The target is prebacteriocin from Pediococcus, or possibly one domain of it: MDKKQQEIFDLIDTAYKDPKIKQNPEISSFLLTYATELENNVEVKLVCIRISRKITYYLLAHHYVAPQALTTLYQGIAANAEKYWGLIYLY

The starting nanobody, numbered sequentially along its chain: EVQLVESGGGLVQAGGSLRLSCAASGSIAGAGLAGWYRQAPGKQRVVVASITSGGSTNYSNSVKGRFTISRDNAKNTVYLQMNSLKPEDTAVYYCWLVYEVTDRYWGQGTQVTVSS

Structure prediction before any mutation:
């Protein structure tokens, strides 16, 4: 993986290791899915869009109740997207 | 450490079917994600199908409706049913398992060749 891919992969790994995330099969399953996309060379900007959208849908479906580690992951992905592409996702 | 052995590949005519099997040397019940990727000569590997421990599946657009992934935790085996095969499906197919974000295993691959 290149530097950008590795940084996003490491953010996902950090969130995955959170005990509340591990106890939540819905969240832990989609984190494994997106980390696997990075490992299999899916373009990192696309993965960032997909995971940000998935987190947003999760929050809406659960009335904005989620483990803090998921919110921290969302913010870390947004910071990396701003750093590398200068963009904030519209969705 | 888990070892993965793929089987079921071979030569088949376009429109035909194959079923790939992936036998794991240990329990797959703890694998939160399992799947298949393929690699054609000179091309990057592409994930074709994945399945979570809860049974949720995902497919690449190129195989949706033709391929079906399944897992049998009792037999420690992952399957890929491939129907309506096309010459474009010709590749080496690799099984993989993910237990943690950083705990991943791959098989040696099985060749699938689809002739017109």
């Amino acid at each position: 993986m290149d530097k950008k891919q590795q940084e996003i992969f490491d953010l996902i790994d950090t969130a995955y290791k959170d005990p509340k995330i591990k106890q939540n099969p819905e969240i832990s399953s989609f984190l494994l899915t997106y980390a696997t996309e990075l490992e299999n060379n899916v373009e990192v900007k696309l993965v960032c869009i997909r995971i940000s959208r998935k987190i947003t849908y999760y929050l809406l479906a659960h009335h904005y109740v989620a483990p803090q580690a998921l919110t921290t992951l969302y913010q870390g992905i947004a910071a990396n997207a701003e750093k590398y592409w200068g963009l904030i996702y519209l969705y | 450490e888990v070892q993965l052995v793929e089987s079921g590949g071979g030569l088949v005519q376009a429109g035909g079917s194959l079923r790939l099997s992936c036998a794991a040397s240990g329990s797959i019940a703890g694998a939160g994600l399992a799947g298949w990727y393929r690699q054609a000569p000179g091309k990057q590997r592409v994930v074709v199908a994945s399945i979570t421990s809860g049974g949720s599946t995902n497919y690449s657009n190129s195989v949706k409706g033709r391929f079906t992934i399944s897992r049998d935790n009792a037999k420690n085996t992952v399957y890929l049913q491939m129907n309506s095969l096309k010459p474009e499906d010709t590749a080496v197919y690799y099984c993989w398992l993910v237990y943690e974000v950083t705990d991943r295993y791959w098989g040696q691959g099985t060749q699938v060749t689809v002739s017109s």

All structures and binding effects here are model predictions, so experiments might show something different.

The first trial is W96N, in the binder's CDR3 loop. The variant's affinity is estimated to be higher than that of the starting design. The tryptophan lies against target T36, which the smaller asparagine only grazes. Binder Y37 gains a contact with target N40, while binder L33, R45 and V47 each give up an interaction. These changes don't clearly explain the gain, though removing the bulky ring may let the surfaces settle differently. W96N joins the baseline, the best design so far.

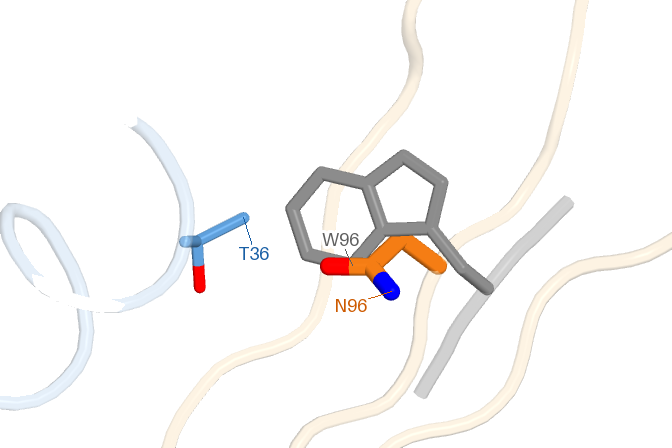
W96N beside target T36, with the old side chain in gray, the new one in orange and target residues in blue. Throughout, dashed lines are the polar contacts of just the one model drawn; the discussion ignores those that don't recur across predictions.

Trial 2 tests V101M in CDR3, which is predicted to hurt binding badly. Valine nestles among target F9, I12, D13, Y16 and A35, a largely hydrophobic patch. With methionine, the binder can no longer be placed reliably on the target. Both side chains are nonpolar, so shape is the likely problem: a long, flexible chain may not fit where a compact, branched one does.

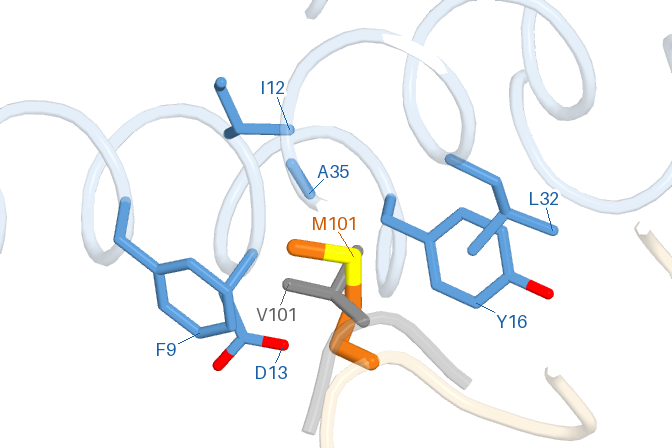
V101M with target F9, I12, D13, Y16, L32 and A35.

Next is G32R in CDR1, where predicted binding strength seems far lower than for the baseline. Glycine sits just within reach of target S29 and L32, and the arginine variant yields no dependable complex. A large, charged side chain may be hard to accommodate here.

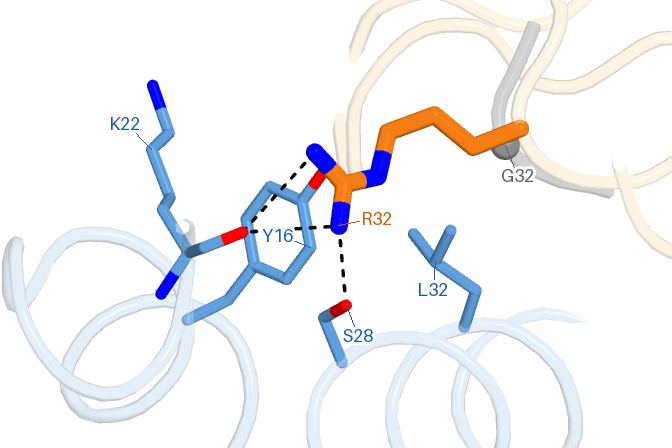
G32R with target Y16, K22, S28 and L32.

Here's the takeaway for R104Y, in CDR3: predicted binding deteriorates sharply. The arginine rests against target A35, T36 and E39, hydrogen-bonding to T36 and forming a salt bridge with E39. Tyrosine cannot supply that positive charge, which plausibly contributes to the variant's lack of a clear binding mode.

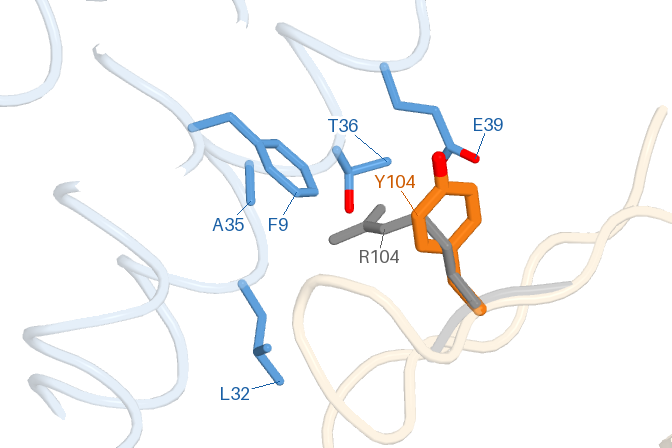
R104Y laid onto the earlier design's pose, with target F9, L32, A35, T36 and E39.

Trial 5 combines N96W and V98A in CDR3. Affinity is estimated to be far below the baseline's, and the binder's position becomes uncertain. The first mutation restores the original tryptophan near target T36, and the second trims a valine that touches target L32. Since the starting design forms an interface with that same tryptophan, suspicion falls on the shortened side chain at 98, although undoing W96N probably costs something too.

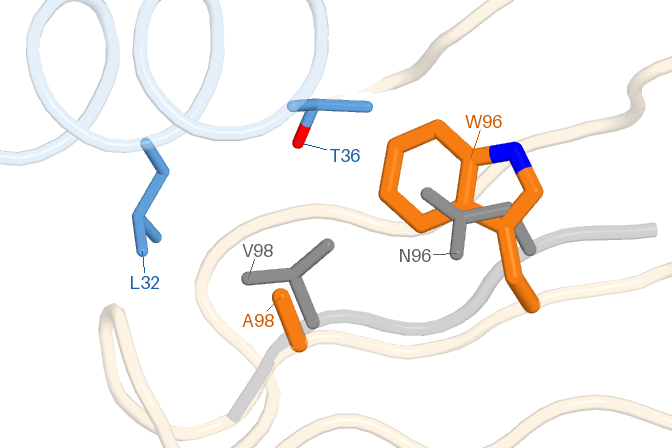
V98A and N96W with target L32 and T36.

Trial 6 evaluates E100S, also in CDR3, which greatly weakens modelled binding. Glutamate leans on target Y16 and makes a salt bridge with target K22. Serine is short and neutral, so it probably cannot do either job, and no trustworthy arrangement of the two proteins emerges.

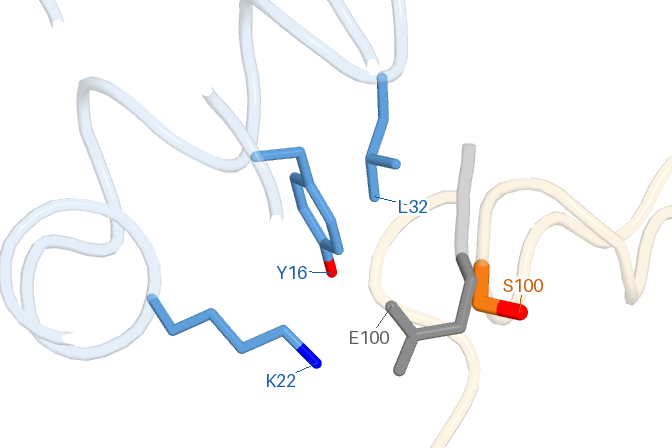
E100S laid onto the earlier design's pose, with target Y16, K22 and L32.

With G32K, predicted binding strength seems lower than for the baseline. Lysine makes fuller contact with target L32 than glycine does, but the surrounding interface shifts. Binder Y37 trades target N40 for T36, binder Q44 and W106 pick up interactions, and binder V101 loses touch with target A35. Together with G32R, this suggests that a long, positive side chain here disturbs the fit, even when it adds contact.

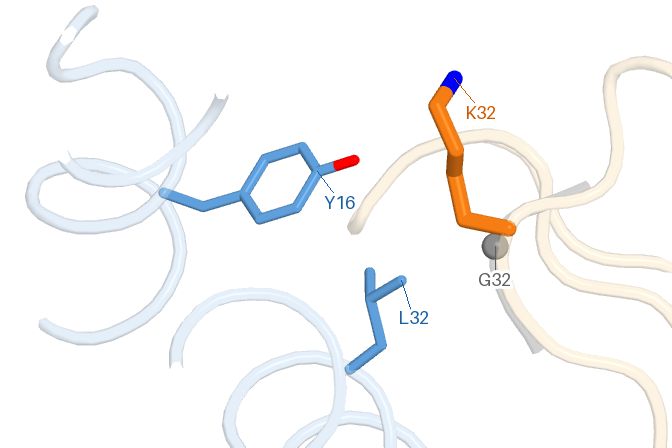
G32K with target Y16 and L32.

For T52R in CDR2, the takeaway is that computed binding deteriorates. Threonine sits against target S29, whereas arginine hydrogen-bonds to both S29 and T33. Meanwhile, binder L33 loses its contact with target L32, and binder T102 with target F9. The new bonds may come at the price of nonpolar packing elsewhere.

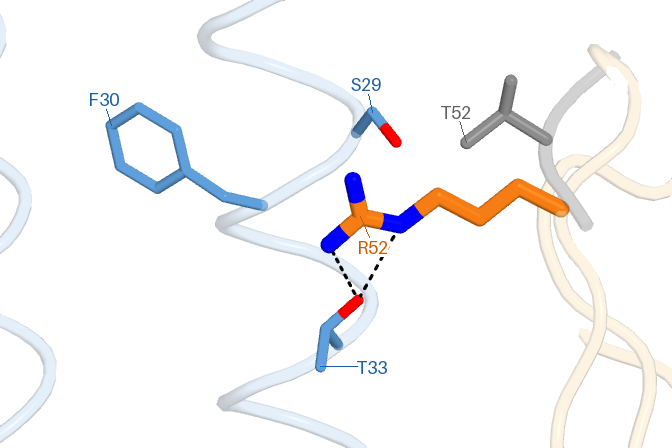
T52R with target S29, F30 and T33.

Trial 9 tries T52D, whose affinity is estimated to be higher than the baseline's. Aspartate keeps threonine's close contact with target S29 and adds a hydrogen bond to it. In the binder's framework, Y37 reaches target T36, and Q44 hydrogen-bonds to the backbone of target N40 and N41. A short acceptor seems well suited to the serine hydroxyl, offering a bond without arginine's bulk. T52D is carried forward.

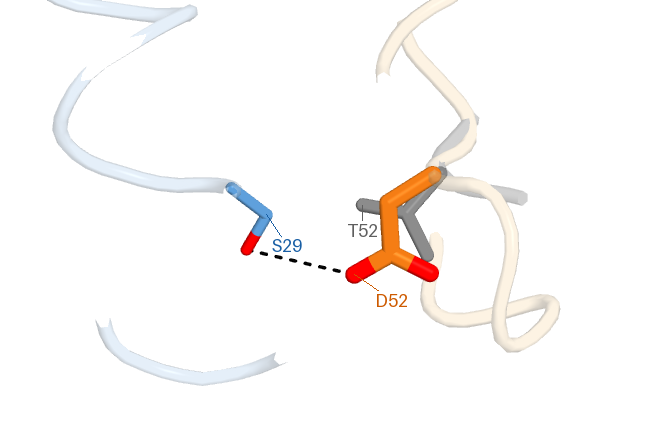
T52D with target S29.

Trial 10 evaluates V101H, which is expected to hurt binding severely. Histidine puts a polar ring where valine meets target F9, I12, D13, Y16 and A35, and the model cannot settle on a complex. Methionine and histidine differ in chemistry but are both larger than valine, which points to a tight space.

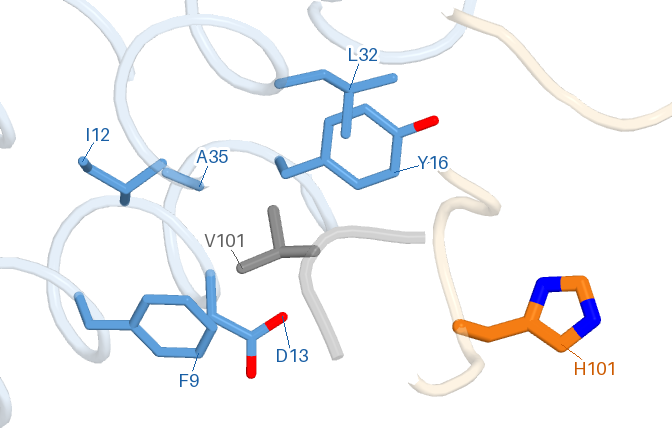
V101H laid onto the earlier design's pose, with target F9, I12, D13, Y16, L32 and A35.

Predicted binding strength for V98R seems higher than for the baseline. Valine touches only target L32. Arginine keeps that contact, extends along target A35 and T36, hydrogen-bonds to T36 and forms a salt bridge with target E39. Its hydrocarbon stem and charged tip appear to suit this stretch of helix, which runs from nonpolar to acidic. Binder R104 gives up its hold on T36, binder W106 moves against that residue, and binder Y37 leaves target N40. V98R enters the baseline.

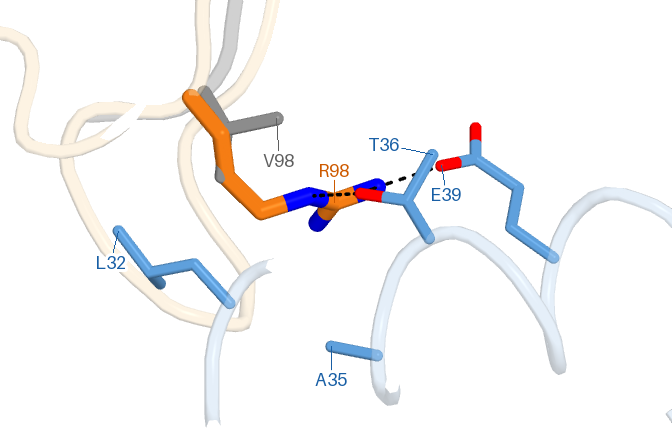
V98R with target L32, A35, T36 and E39.

Here's the takeaway for T102Q, in CDR3: predicted binding holds steady. Glutamine preserves threonine's contact with target F9 and also reaches target D13, making a hydrogen bond. That bond may be worth little more than the bonds to water it replaces. The baseline keeps its threonine.

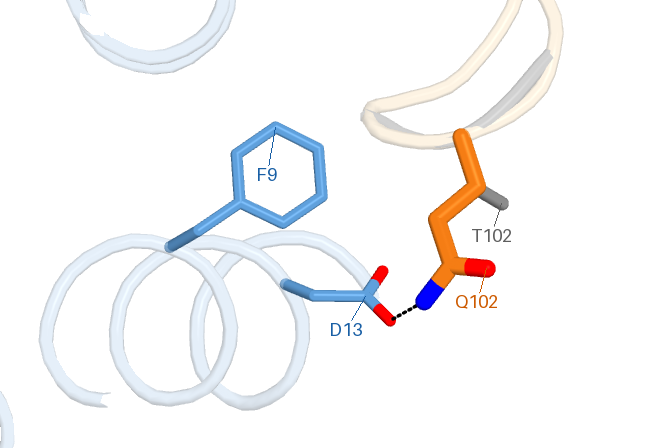
T102Q with target F9 and D13.

The affinity of Y99N, another CDR3 mutation, is estimated to be far lower than the baseline's. Both residues hydrogen-bond to target Y16 through their backbone, so the direct contact doesn't explain the drop. Farther away, binder L33 slides from target T33 to T36, binder Y37 shifts from T36 to N40, and binder Q44 loses its bond to target N41. The tyrosine ring might help hold the loop in shape.

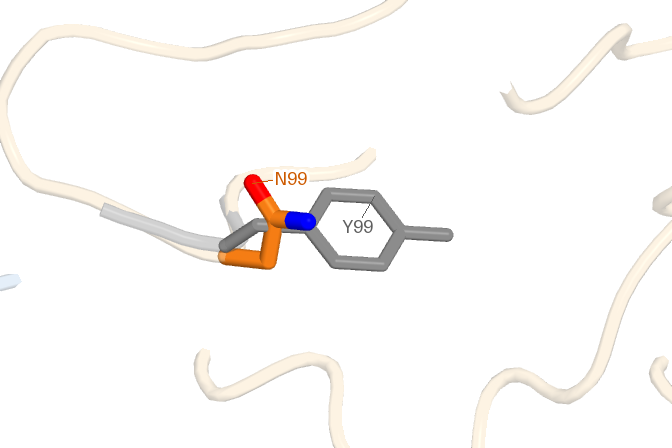
Y99N, with no target residue close enough to be drawn.

Trial 14 tests E100Y, which does heavy damage to modelled binding and leaves the binder without a well-defined placement. Tyrosine could in principle lie against target Y16, as glutamate does, but it cannot form the salt bridge with target K22. With small and large neutral replacements both faring poorly, the negative charge looks important.

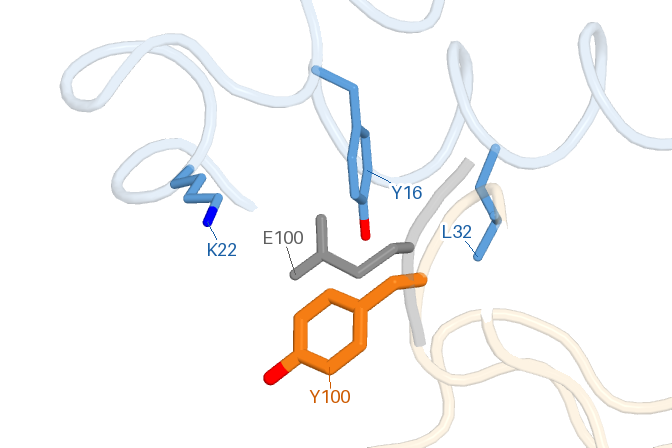
E100Y with target Y16, K22 and L32.

For R104K, predicted binding strength seems far below the baseline's. Lysine retains the salt bridge with target E39 but loses arginine's close packing against it. Binder L33, Y37 and Q44 also rearrange just as they do with Y99N. Charge alone is apparently not enough, and arginine's broad, flat tip may be what both lysine and tyrosine lack.

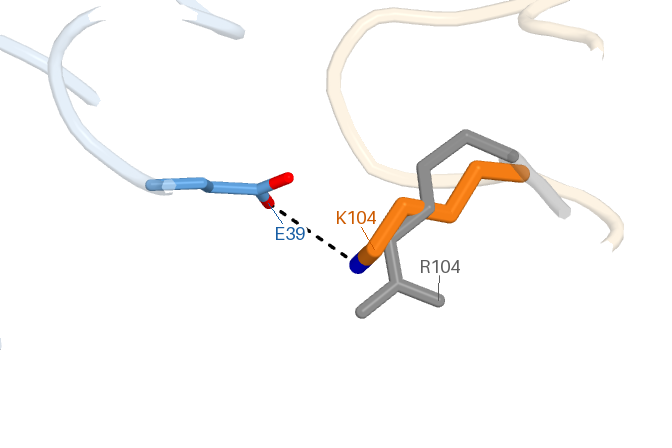
R104K with target E39.

Trial 16 pairs D52N with T102R, and the takeaway is that predicted binding improves. Asparagine keeps aspartate's contact and hydrogen bond with target S29. Arginine keeps threonine's contact with target F9, lies against target D13 and forms salt bridges with D10 and D13. Matching this acidic patch with a positive charge is a plausible explanation, but neither mutation is tested alone, so the credit cannot be divided. Both are kept.

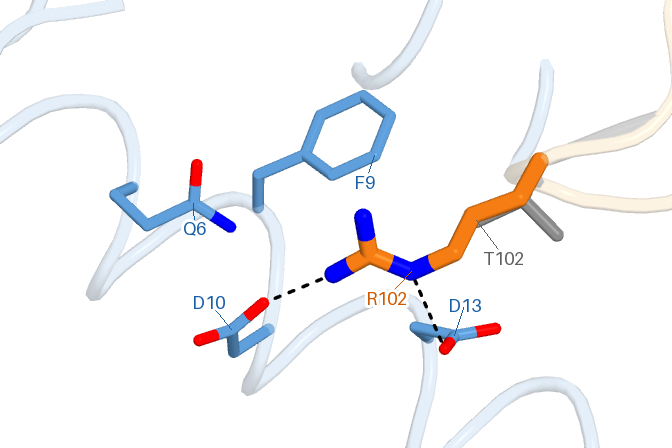
T102R with target Q6, F9, D10 and D13.

That variant is the best overall. It differs from the start by T52N, W96N, V98R and T102R, and is predicted to bind far better, through a confidently modelled interface: EVQLVESGGGLVQAGGSLRLSCAASGSIAGAGLAGWYRQAPGKQRVVVASINSGGSTNYSNSVKGRFTISRDNAKNTVYLQMNSLKPEDTAVYYCNLRYEVRDRYWGQGTQVTVSS

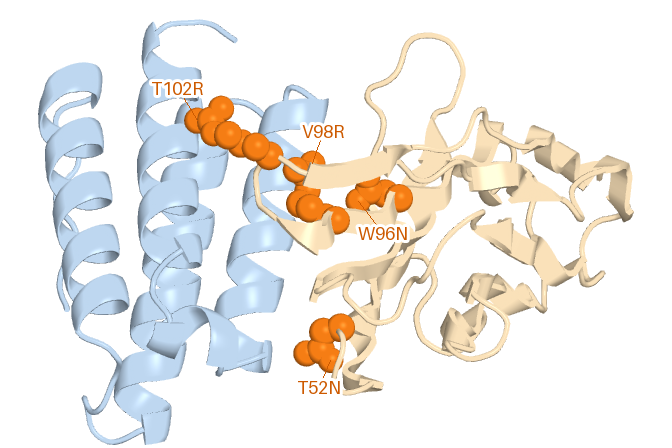
The whole final complex, with the target in pale blue, the binder in pale orange and the side chains that differ from the start as orange spheres.

The predictions favor a binder whose CDR3 carries most of the interface, with a compact hydrophobic residue flanked by matched charges. Valine at 101 fits the patch around target F9, I12, Y16 and A35, and glutamate at 100 pairs with target K22. Arginines at 98 and 104 engage target E39, with the one at 98 also covering L32, A35 and T36. Arginine at 102 complements target D10 and D13, though its own contribution is untested. Around this core, the predictions prefer tyrosine at 99, asparagine over tryptophan at 96, glycine at 32, and a short hydrogen-bonding side chain at 52 facing target S29. Framework residues Y37, Q44, R45 and W106 extend the interface from target T36 to N41.

The changes to avoid, on these predictions, are larger side chains at 101, neutral ones at 100, long positive ones at 32 or 52, and probably a smaller one at 98. Even the conservative-looking swap of arginine for lysine at 104 is disfavored.